# Substitutions at the Interface of a Minibinder for an Encephalitozoon PHD-Type Domain

The target is a zinc finger PHD-type domain-containing protein from Encephalitozoon, and the sequence shown may be one domain of it. The binder is a minibinder of 64 residues.

Target sequence: MHPGYGESIRCYCRLGSEDPDMLHCDTCGNWLHTVCCGFFSNKDRRIPRREFSCFYCTRHITKADSADALFRRILSIVYTEGLKNKVWLCHRLGITEWQSSKQTRKMADEGFIRVVGKHRAISYEVVKTQETKDKIRSYFGA

Starting binder sequence: SYFRETRRLFRAYDRAEAAGDDAAIAEVVRDIKAFLEEVEASDGDDRGVVSWGRFRRILERASQ

Predicted structure:
């Protein structure tokens, strides 16, 4: 018996919420968000078919690795579901308002979203051009 | 979501194996086969299942 095997979410992003697509590490038994691992979905053909071993088991995870994983997860969610507002993002991911603001600013600065409207009716438009698709692929190592 | 069902099946397998309960192991193996068949029918293959490799290894062991 391996107590705790297959029960913990211990992802690079350091968030314990579920995603629709999760990936199991065959070495440590923890669950990770598939997008945080750099895969677009569980149907991503780059996922090893036989056995997957996470970066916690194969190398040291840095603060930059955790930030990159979180950003991939945010990009995936926003590209799929849109970005209603910063408060929505807080609740969707379980992050602080500070992190939500930081991530929203980064997405805007890099051209993934643009601010539309003004005053108290601010909303966000997701930018879906070949350029943004290529940048997303780069973040996912594709 | 396949995540929760996969985790449930892993837990059931681990419990049956730890107990040495051959009947419970066989039942979990049947449940795994049924689950993978449902996934294939829905998605056209079983790549949508998390930890596909572990399911394969369990089924291979059961065939011995």

Every structure and every outcome described here comes from computation; nothing has been measured at the bench, so each effect is a model's prediction.

The site on the target combines a small nonpolar and aromatic patch with a good deal of charge. Target residues M22, L23, H24 and W31 lie in strands. Around them are loops carrying the acidic residues E7, E18, D19, D26 and E51, and a basic stretch that includes K43, R45, R49 and R50. In the starting model, helix 1 of the binder lays F3 against target I9, E18, M22 and W31, while T6 and F10 also rest on W31. Binder R4 pairs with target E18, and binder R11 with target E7. A binder loop around R47 to S51 runs past target N42 and the basic stretch, and helix 3 brings R54 to target Y5 and R57 to target D26. In each trial, one substitution is made in the template, which is the best design so far, and the result is compared with that template.

1. Trial 1 makes the substitution D14Q in helix 1. Predicted affinity is about unchanged, and the starting design remains the template. D14 lies at the edge of the site, only grazing target M1 and Y5, and Q14 is just as peripheral, near Y5 and E7. Elsewhere, binder D45 gains a salt bridge with target K43, while R57 loses its own with target D26. Exchanging a charged side chain for a neutral one probably matters little where contact is so slight.

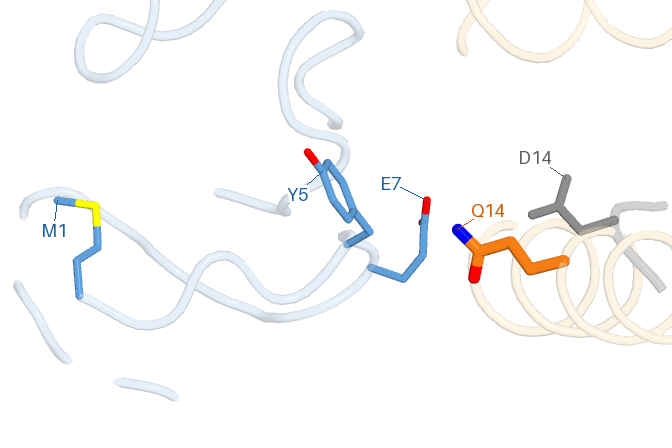
Close-up of D14Q, with the old side chain in gray, the new one in orange and target residues M1, Y5 and E7 in blue. In every panel, a dashed line is a polar contact in that particular model; the text follows the consensus of the predictions, so the two can differ.

2. Trial 2 makes the substitution R56Y in helix 3. The variant is predicted to bind about as well as the template, which is kept. R56 sits close to target R50, a pairing of like charges. Y56 removes that positive charge and rests against R50 instead, and binder E60 now forms a salt bridge with the same target residue. These contacts look more favorable, yet the prediction does not improve, and the model gives no clear reason.

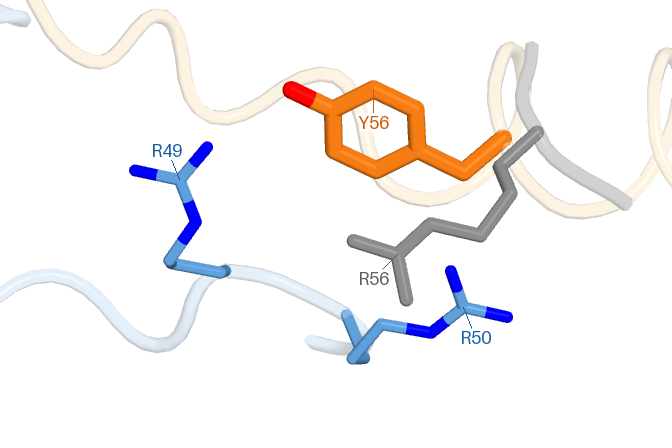
Close-up of R56Y, with target residues R49 and R50 drawn.

3. Trial 3 makes the substitution R7Y in helix 1. This is a poorer predicted binder, so the template stays as it was. R7 lies lightly against target G6, E7, E18 and W31. Y7 turns to other neighbors, resting on M1, P3 and E7 and hydrogen bonding to the backbone of H2 and G4, while binder R54 gains a salt bridge with target E7. The new contacts are more numerous, so they do not explain the decline.

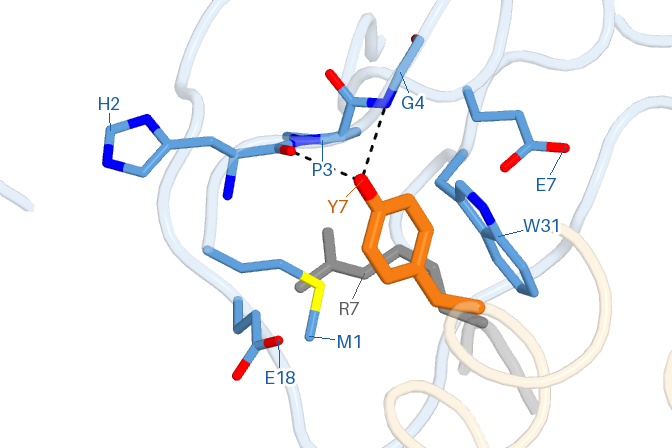
Close-up of R7Y, with target residues M1, H2, P3, G4, E7, E18 and W31 drawn.

4. Trial 4 makes the substitution R7N at the same helix 1 position. Predicted affinity hardly moves, and the template is retained. The shorter N7 packs against target W31 and hydrogen bonds to it. In the binder loop, R47 gains hydrogen bonds to target N42 and R45, but F10 no longer packs on W31 and R57 loses its salt bridge with D26. A small polar side chain seems to be accommodated here, perhaps because it can still hydrogen bond to the target.

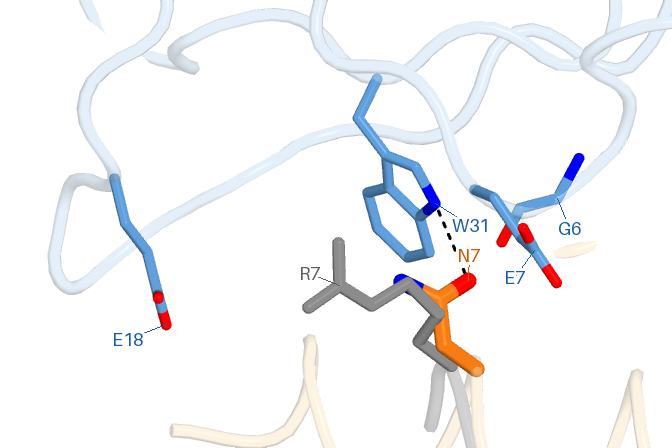
Close-up of R7N, with target residues G6, E7, E18 and W31 drawn.

5. Trial 5 makes the substitution F3L near the start of helix 1. The result is a poorer predicted binder, and the template does not change. F3 covers target I9, E18, M22 and W31, whereas L3 reaches only M22 and W31. Binder F10 also loses its packing on W31, and R57 its salt bridge with D26. Leucine is nonpolar but smaller than phenylalanine and not aromatic, so it probably fills this patch less completely.

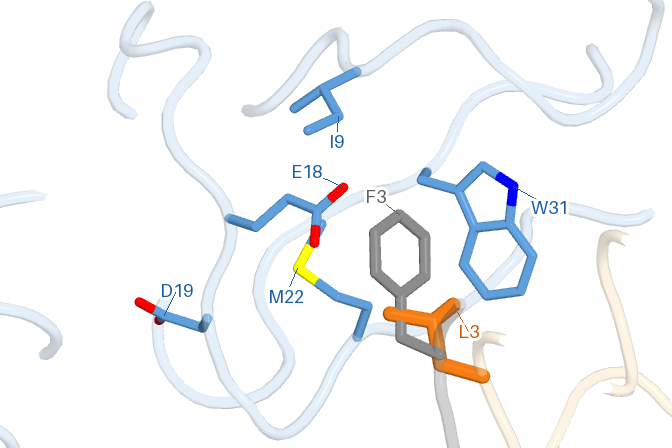
Close-up of F3L, with target residues I9, E18, D19, M22 and W31 drawn.

6. Trial 6 makes the substitution R47M in the binder loop. Predicted affinity stays about level, so the template carries on unaltered. R47 lies close to target R45 and R49, all three positively charged. M47 takes that repulsion away but settles against nothing on the target. The relief of like charge may simply be too small to register when no new contact replaces it.

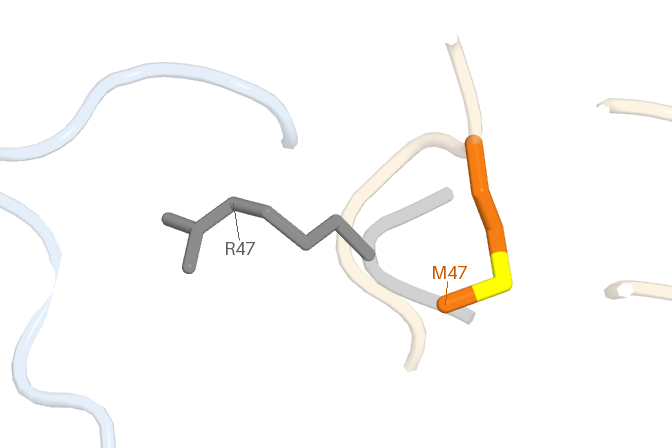
Close-up of R47M, with the old binder laid onto the new pose and no target residue close enough to be drawn.

7. Trial 7 makes the substitution R47L at the same loop position. Again the variant is predicted to be roughly equal to the template, which is kept. L47 is nonpolar like methionine, and it only brushes target R49. As with M47, a crowd of positive charges is thinned out without any firm contact being gained, which is consistent with a prediction that barely shifts.

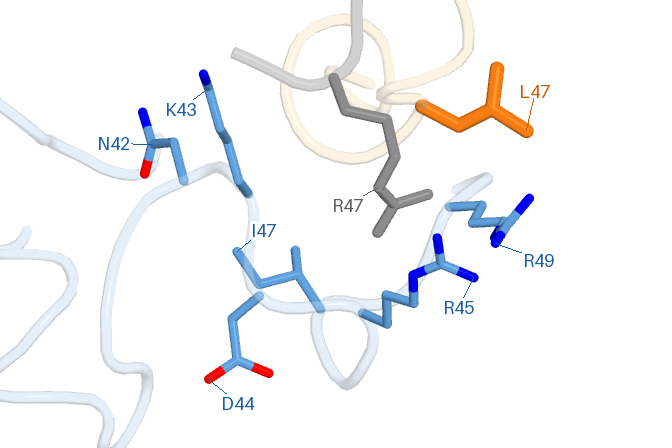
Close-up of R47L, with target residues N42, K43, D44, R45, I47 and R49 drawn.

8. Trial 8 makes the substitution R7M, returning to helix 1. Predicted affinity decreases, and the template holds its place. M7 packs on target E7 and W31, more firmly than R7 does, but binder R57 loses its salt bridge with target D26. Methionine has neither charge nor a hydrogen-bonding group to offer acidic E7, which may be part of the cost.

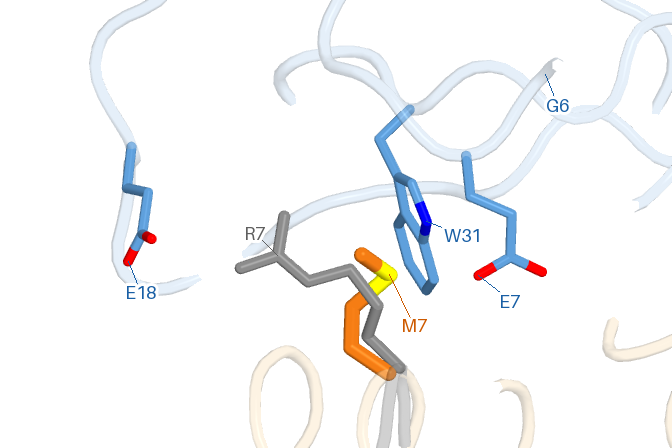
Close-up of R7M, with target residues G6, E7, E18 and W31 drawn.

9. Trial 9 makes the substitution F3A in helix 1. This is a far poorer predicted binder, and the template is unchanged. F3 rests on target I9, E18, M22 and W31. With A3, the model does not settle on a binding arrangement it trusts, so no new contacts can be read. Alanine removes nearly all of the side chain, and the loss of that nonpolar bulk likely leaves the patch uncovered.

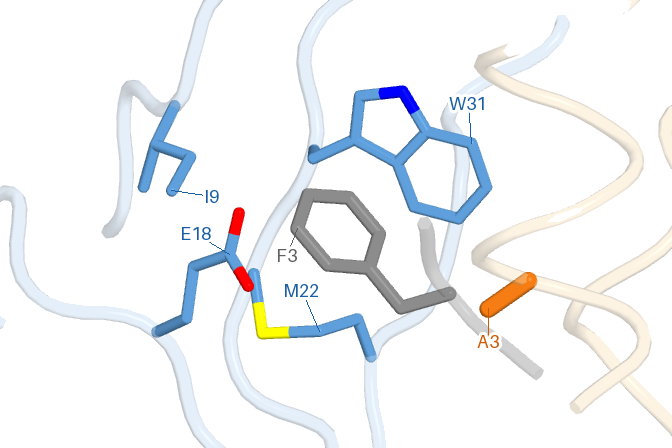
Close-up of F3A, with target residues I9, E18, M22 and W31 drawn.

10. Trial 10 makes the substitution G48P in the binder loop. The prediction comes out about the same, and the template stays. G48 lies at the margin of target N42 and K43, and P48 touches the same two residues just as lightly. Next to it, binder V49 gains backbone-to-backbone hydrogen bonding with target N42. That extra contact brings no visible benefit, and the model does not show why.

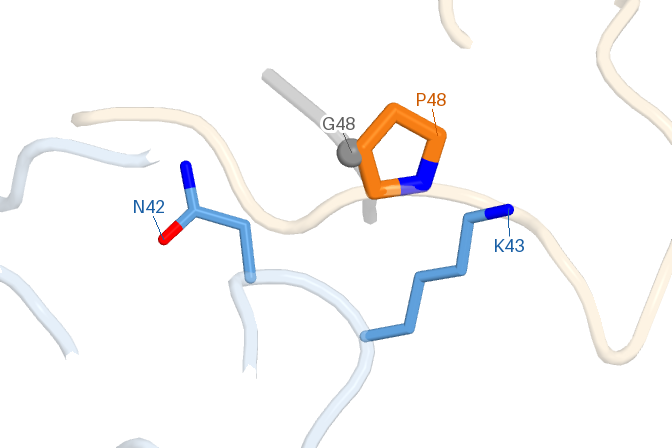
Close-up of G48P, with target residues N42 and K43 drawn.

11. Trial 11 makes the substitution F3I, once more in helix 1. It is a poorer predicted binder, so the template is not replaced. As with A3, the model reaches no dependable pose, and contacts for I3 cannot be compared with those of F3. Isoleucine is nonpolar but lacks the aromatic ring, and it probably cannot cover the surface around target M22 and W31 as phenylalanine does.

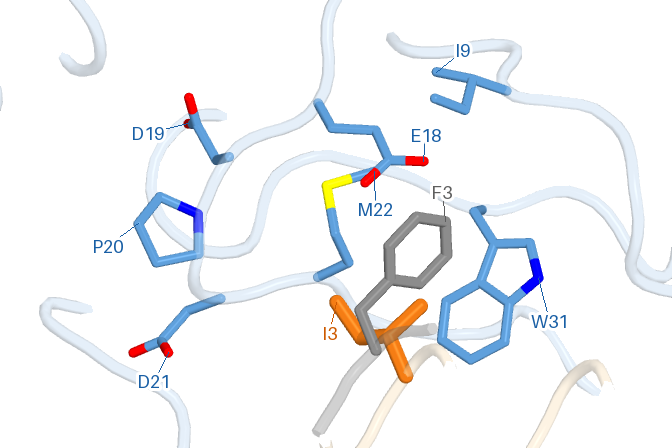
Close-up of F3I, with target residues I9, E18, D19, P20, D21, M22 and W31 drawn.

12. Trial 12 makes the substitution V49Y in the binder loop. This is a better predicted binder, and the design carrying Y49 becomes the template. V49 has no lasting contact with the target. Y49 packs on target N42, and its backbone hydrogen bonds with the backbone of the same residue. A larger aromatic side chain with a polar hydroxyl probably suits this mostly polar edge, where valine falls short.

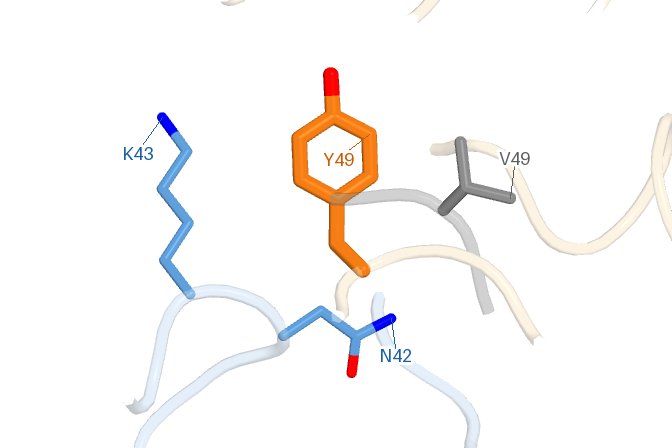
Close-up of V49Y, with target residues N42 and K43 drawn.

13. Trial 13 makes the substitution R47D in the Y49 template. Predicted affinity decreases, and the Y49 design remains the template. R47 packs on target R49 here, and D47 forms salt bridges with both R45 and R49. Yet Y49 loses its backbone hydrogen bonding with target N42, and R7 loses its hydrogen bond to the backbone of E7. The well-matched charges may be outweighed by these losses elsewhere.

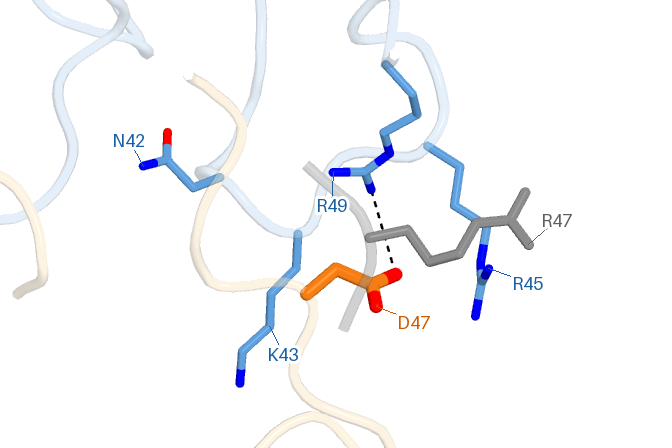
Close-up of R47D, with target residues N42, K43, R45 and R49 drawn.

14. Trial 14 makes the substitution R7H in helix 1. The variant is a far poorer predicted binder, and the template is kept. In the Y49 template, R7 hydrogen bonds to the backbone of target E7. With H7, the model finds no pose it can rely on, so what replaces that bond is unknown. The contacts cannot say why histidine does so badly.

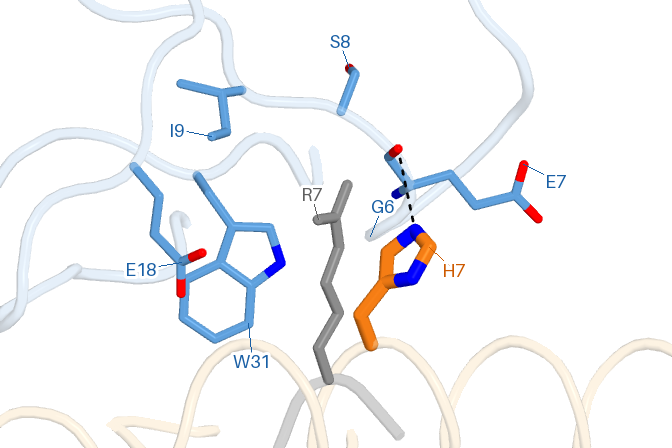
Close-up of R7H, with target residues G6, E7, S8, I9, E18 and W31 drawn.

15. Trial 15 makes the substitution R11D, one turn further along helix 1. Predicted affinity falls a long way, and the template does not change. R11 only skims target E7 in this template, and D11 sits lightly by Y5, while binder S51 gains a hydrogen bond to target H24. Reversing the charge from positive to negative near acidic E7 is probably unfavorable, even without close contact.

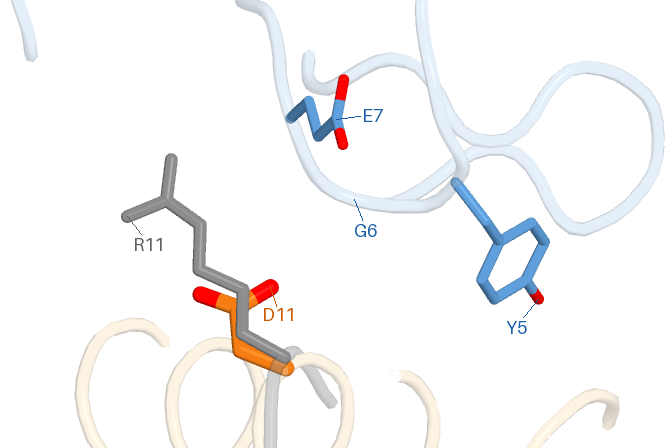
Close-up of R11D, with target residues Y5, G6 and E7 drawn.

16. Trial 16 makes the substitution G48I in the loop, beside Y49. This is a far better predicted binder, and the design with I48 and Y49 becomes the template. G48 grazes target N42 and R49, whereas I48 packs on N42 and K43. Binder D46 now packs on K43 as well, and W52 on R49. Glycine has no side chain to bury, so isoleucine's nonpolar bulk likely fills space that was going unused.

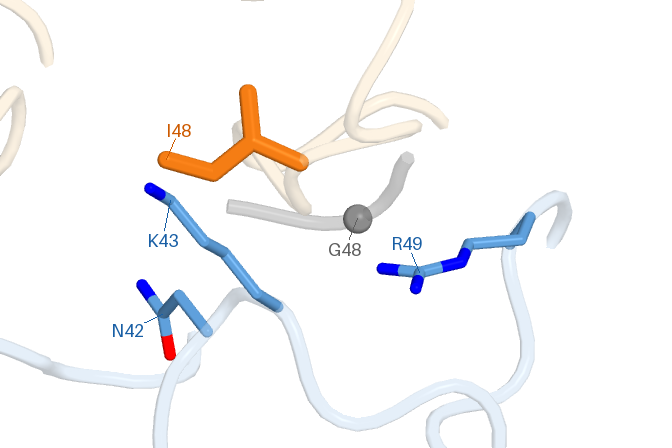
Close-up of G48I, with target residues N42, K43 and R49 drawn.

17. Trial 17 makes the substitution V50P, the next loop position along. It is a far poorer predicted binder, and the template with I48 and Y49 stands. V50 has no steady contact, while P50 packs on target L23 and N42. In exchange, D46 loses its salt bridge with K43, and Y49 its packing on L23. Proline's rigid ring may disturb the loop that positions these neighbors.

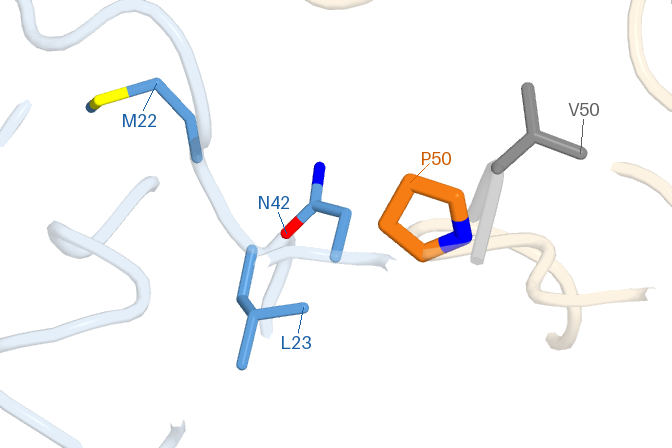
Close-up of V50P, with target residues M22, L23 and N42 drawn.

18. Trial 18 makes the substitution T6L in helix 1. Predicted affinity decreases greatly, so the template is left alone. Both T6 and L6 pack on target W31. Farther away, Y49 gains packing on K43 and D44, and binder E40 a salt bridge with R49, but D46 no longer packs on K43, and the backbone of R47 loses its hydrogen bond to R49. The listed contacts do not account for so large a drop.

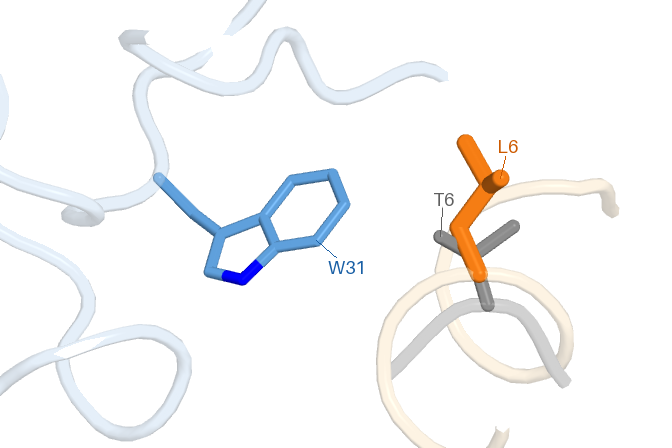
Close-up of T6L, with target residue W31 drawn.

19. Trial 19 makes the substitution R54I in helix 3. The result is a far poorer predicted binder, and the template is again retained. R54 packs on target H24, and its backbone hydrogen bonds to D26. I54 keeps H24 and adds P3, but that backbone bond is gone, as are the salt bridge between D46 and K43 and the packing of R57 on D26. Replacing a positive side chain with a nonpolar one near acidic D26 may contribute.

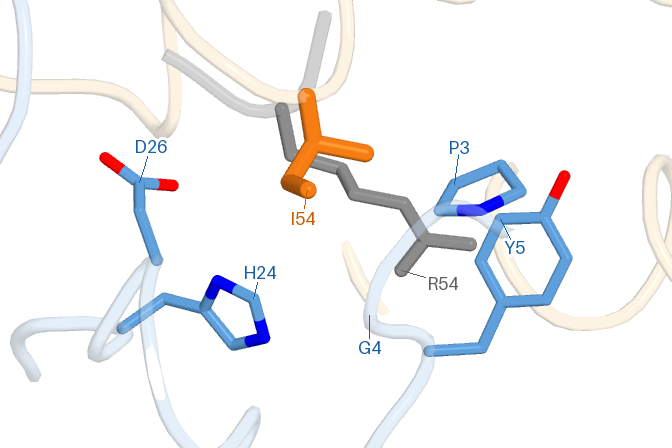
Close-up of R54I, with target residues P3, G4, Y5, H24 and D26 drawn.

The best design overall is therefore the template from trial 16, which differs from the starting binder by G48I/V49Y and is a far better predicted binder than it.

Final binder sequence: SYFRETRRLFRAYDRAEAAGDDAAIAEVVRDIKAFLEEVEASDGDDRIYVSWGRFRRILERASQ

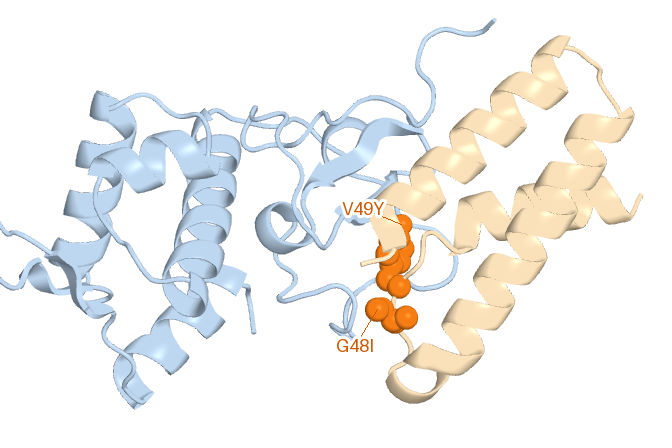
The whole final complex, with the target in pale blue, the binder in pale orange and the side chains that differ from the start, I48 and Y49, as orange spheres.

In the final model, this target is held from two sides. Helix 1 of the binder covers the patch around target M22, H24 and W31, and the loop from D46 to Y49 follows target N42 and K43. Helix 3 adds contacts at target H24, D26, R49 and R50.

At binder position 3, the predictions favor a large aromatic side chain. Leucine, isoleucine and alanine all do worse than phenylalanine, with alanine the most damaging. At position 6, threonine is preferred to leucine, a reminder that more nonpolar surface beside W31 is not always an advantage. At position 7, arginine is the safest choice tried: asparagine matches it in the starting design, tyrosine and methionine do worse there, and histidine does much worse in the Y49 template. Near target E7, the predictions also favor keeping the positive charge of R11 over an aspartate.

In the loop, the predictions favor a side chain with real bulk at positions 48 and 49. Tyrosine at 49 reaches target N42, where valine does not, and isoleucine at 48 packs on N42 and K43. The gain from I48 was seen only with Y49 already in place, so it may depend on it; proline at 48, tried without Y49, made no difference. Proline at 50 is best avoided, as it is predicted to be very costly despite its added contacts.

Some positions are forgiving. In the starting design, D14Q, R56Y and the nonpolar replacements of R47 changed little. Aspartate at 47 did worse in the Y49 template, although it faces two target arginines, so matching charge alone is no guarantee. At position 54 in helix 3, arginine is strongly favored over isoleucine. Across the site, the predictions favor an aromatic anchor on the nonpolar patch, positive charge near E7 and a well-filled loop beside N42 and K43, and they caution against counting new contacts without asking what is lost elsewhere.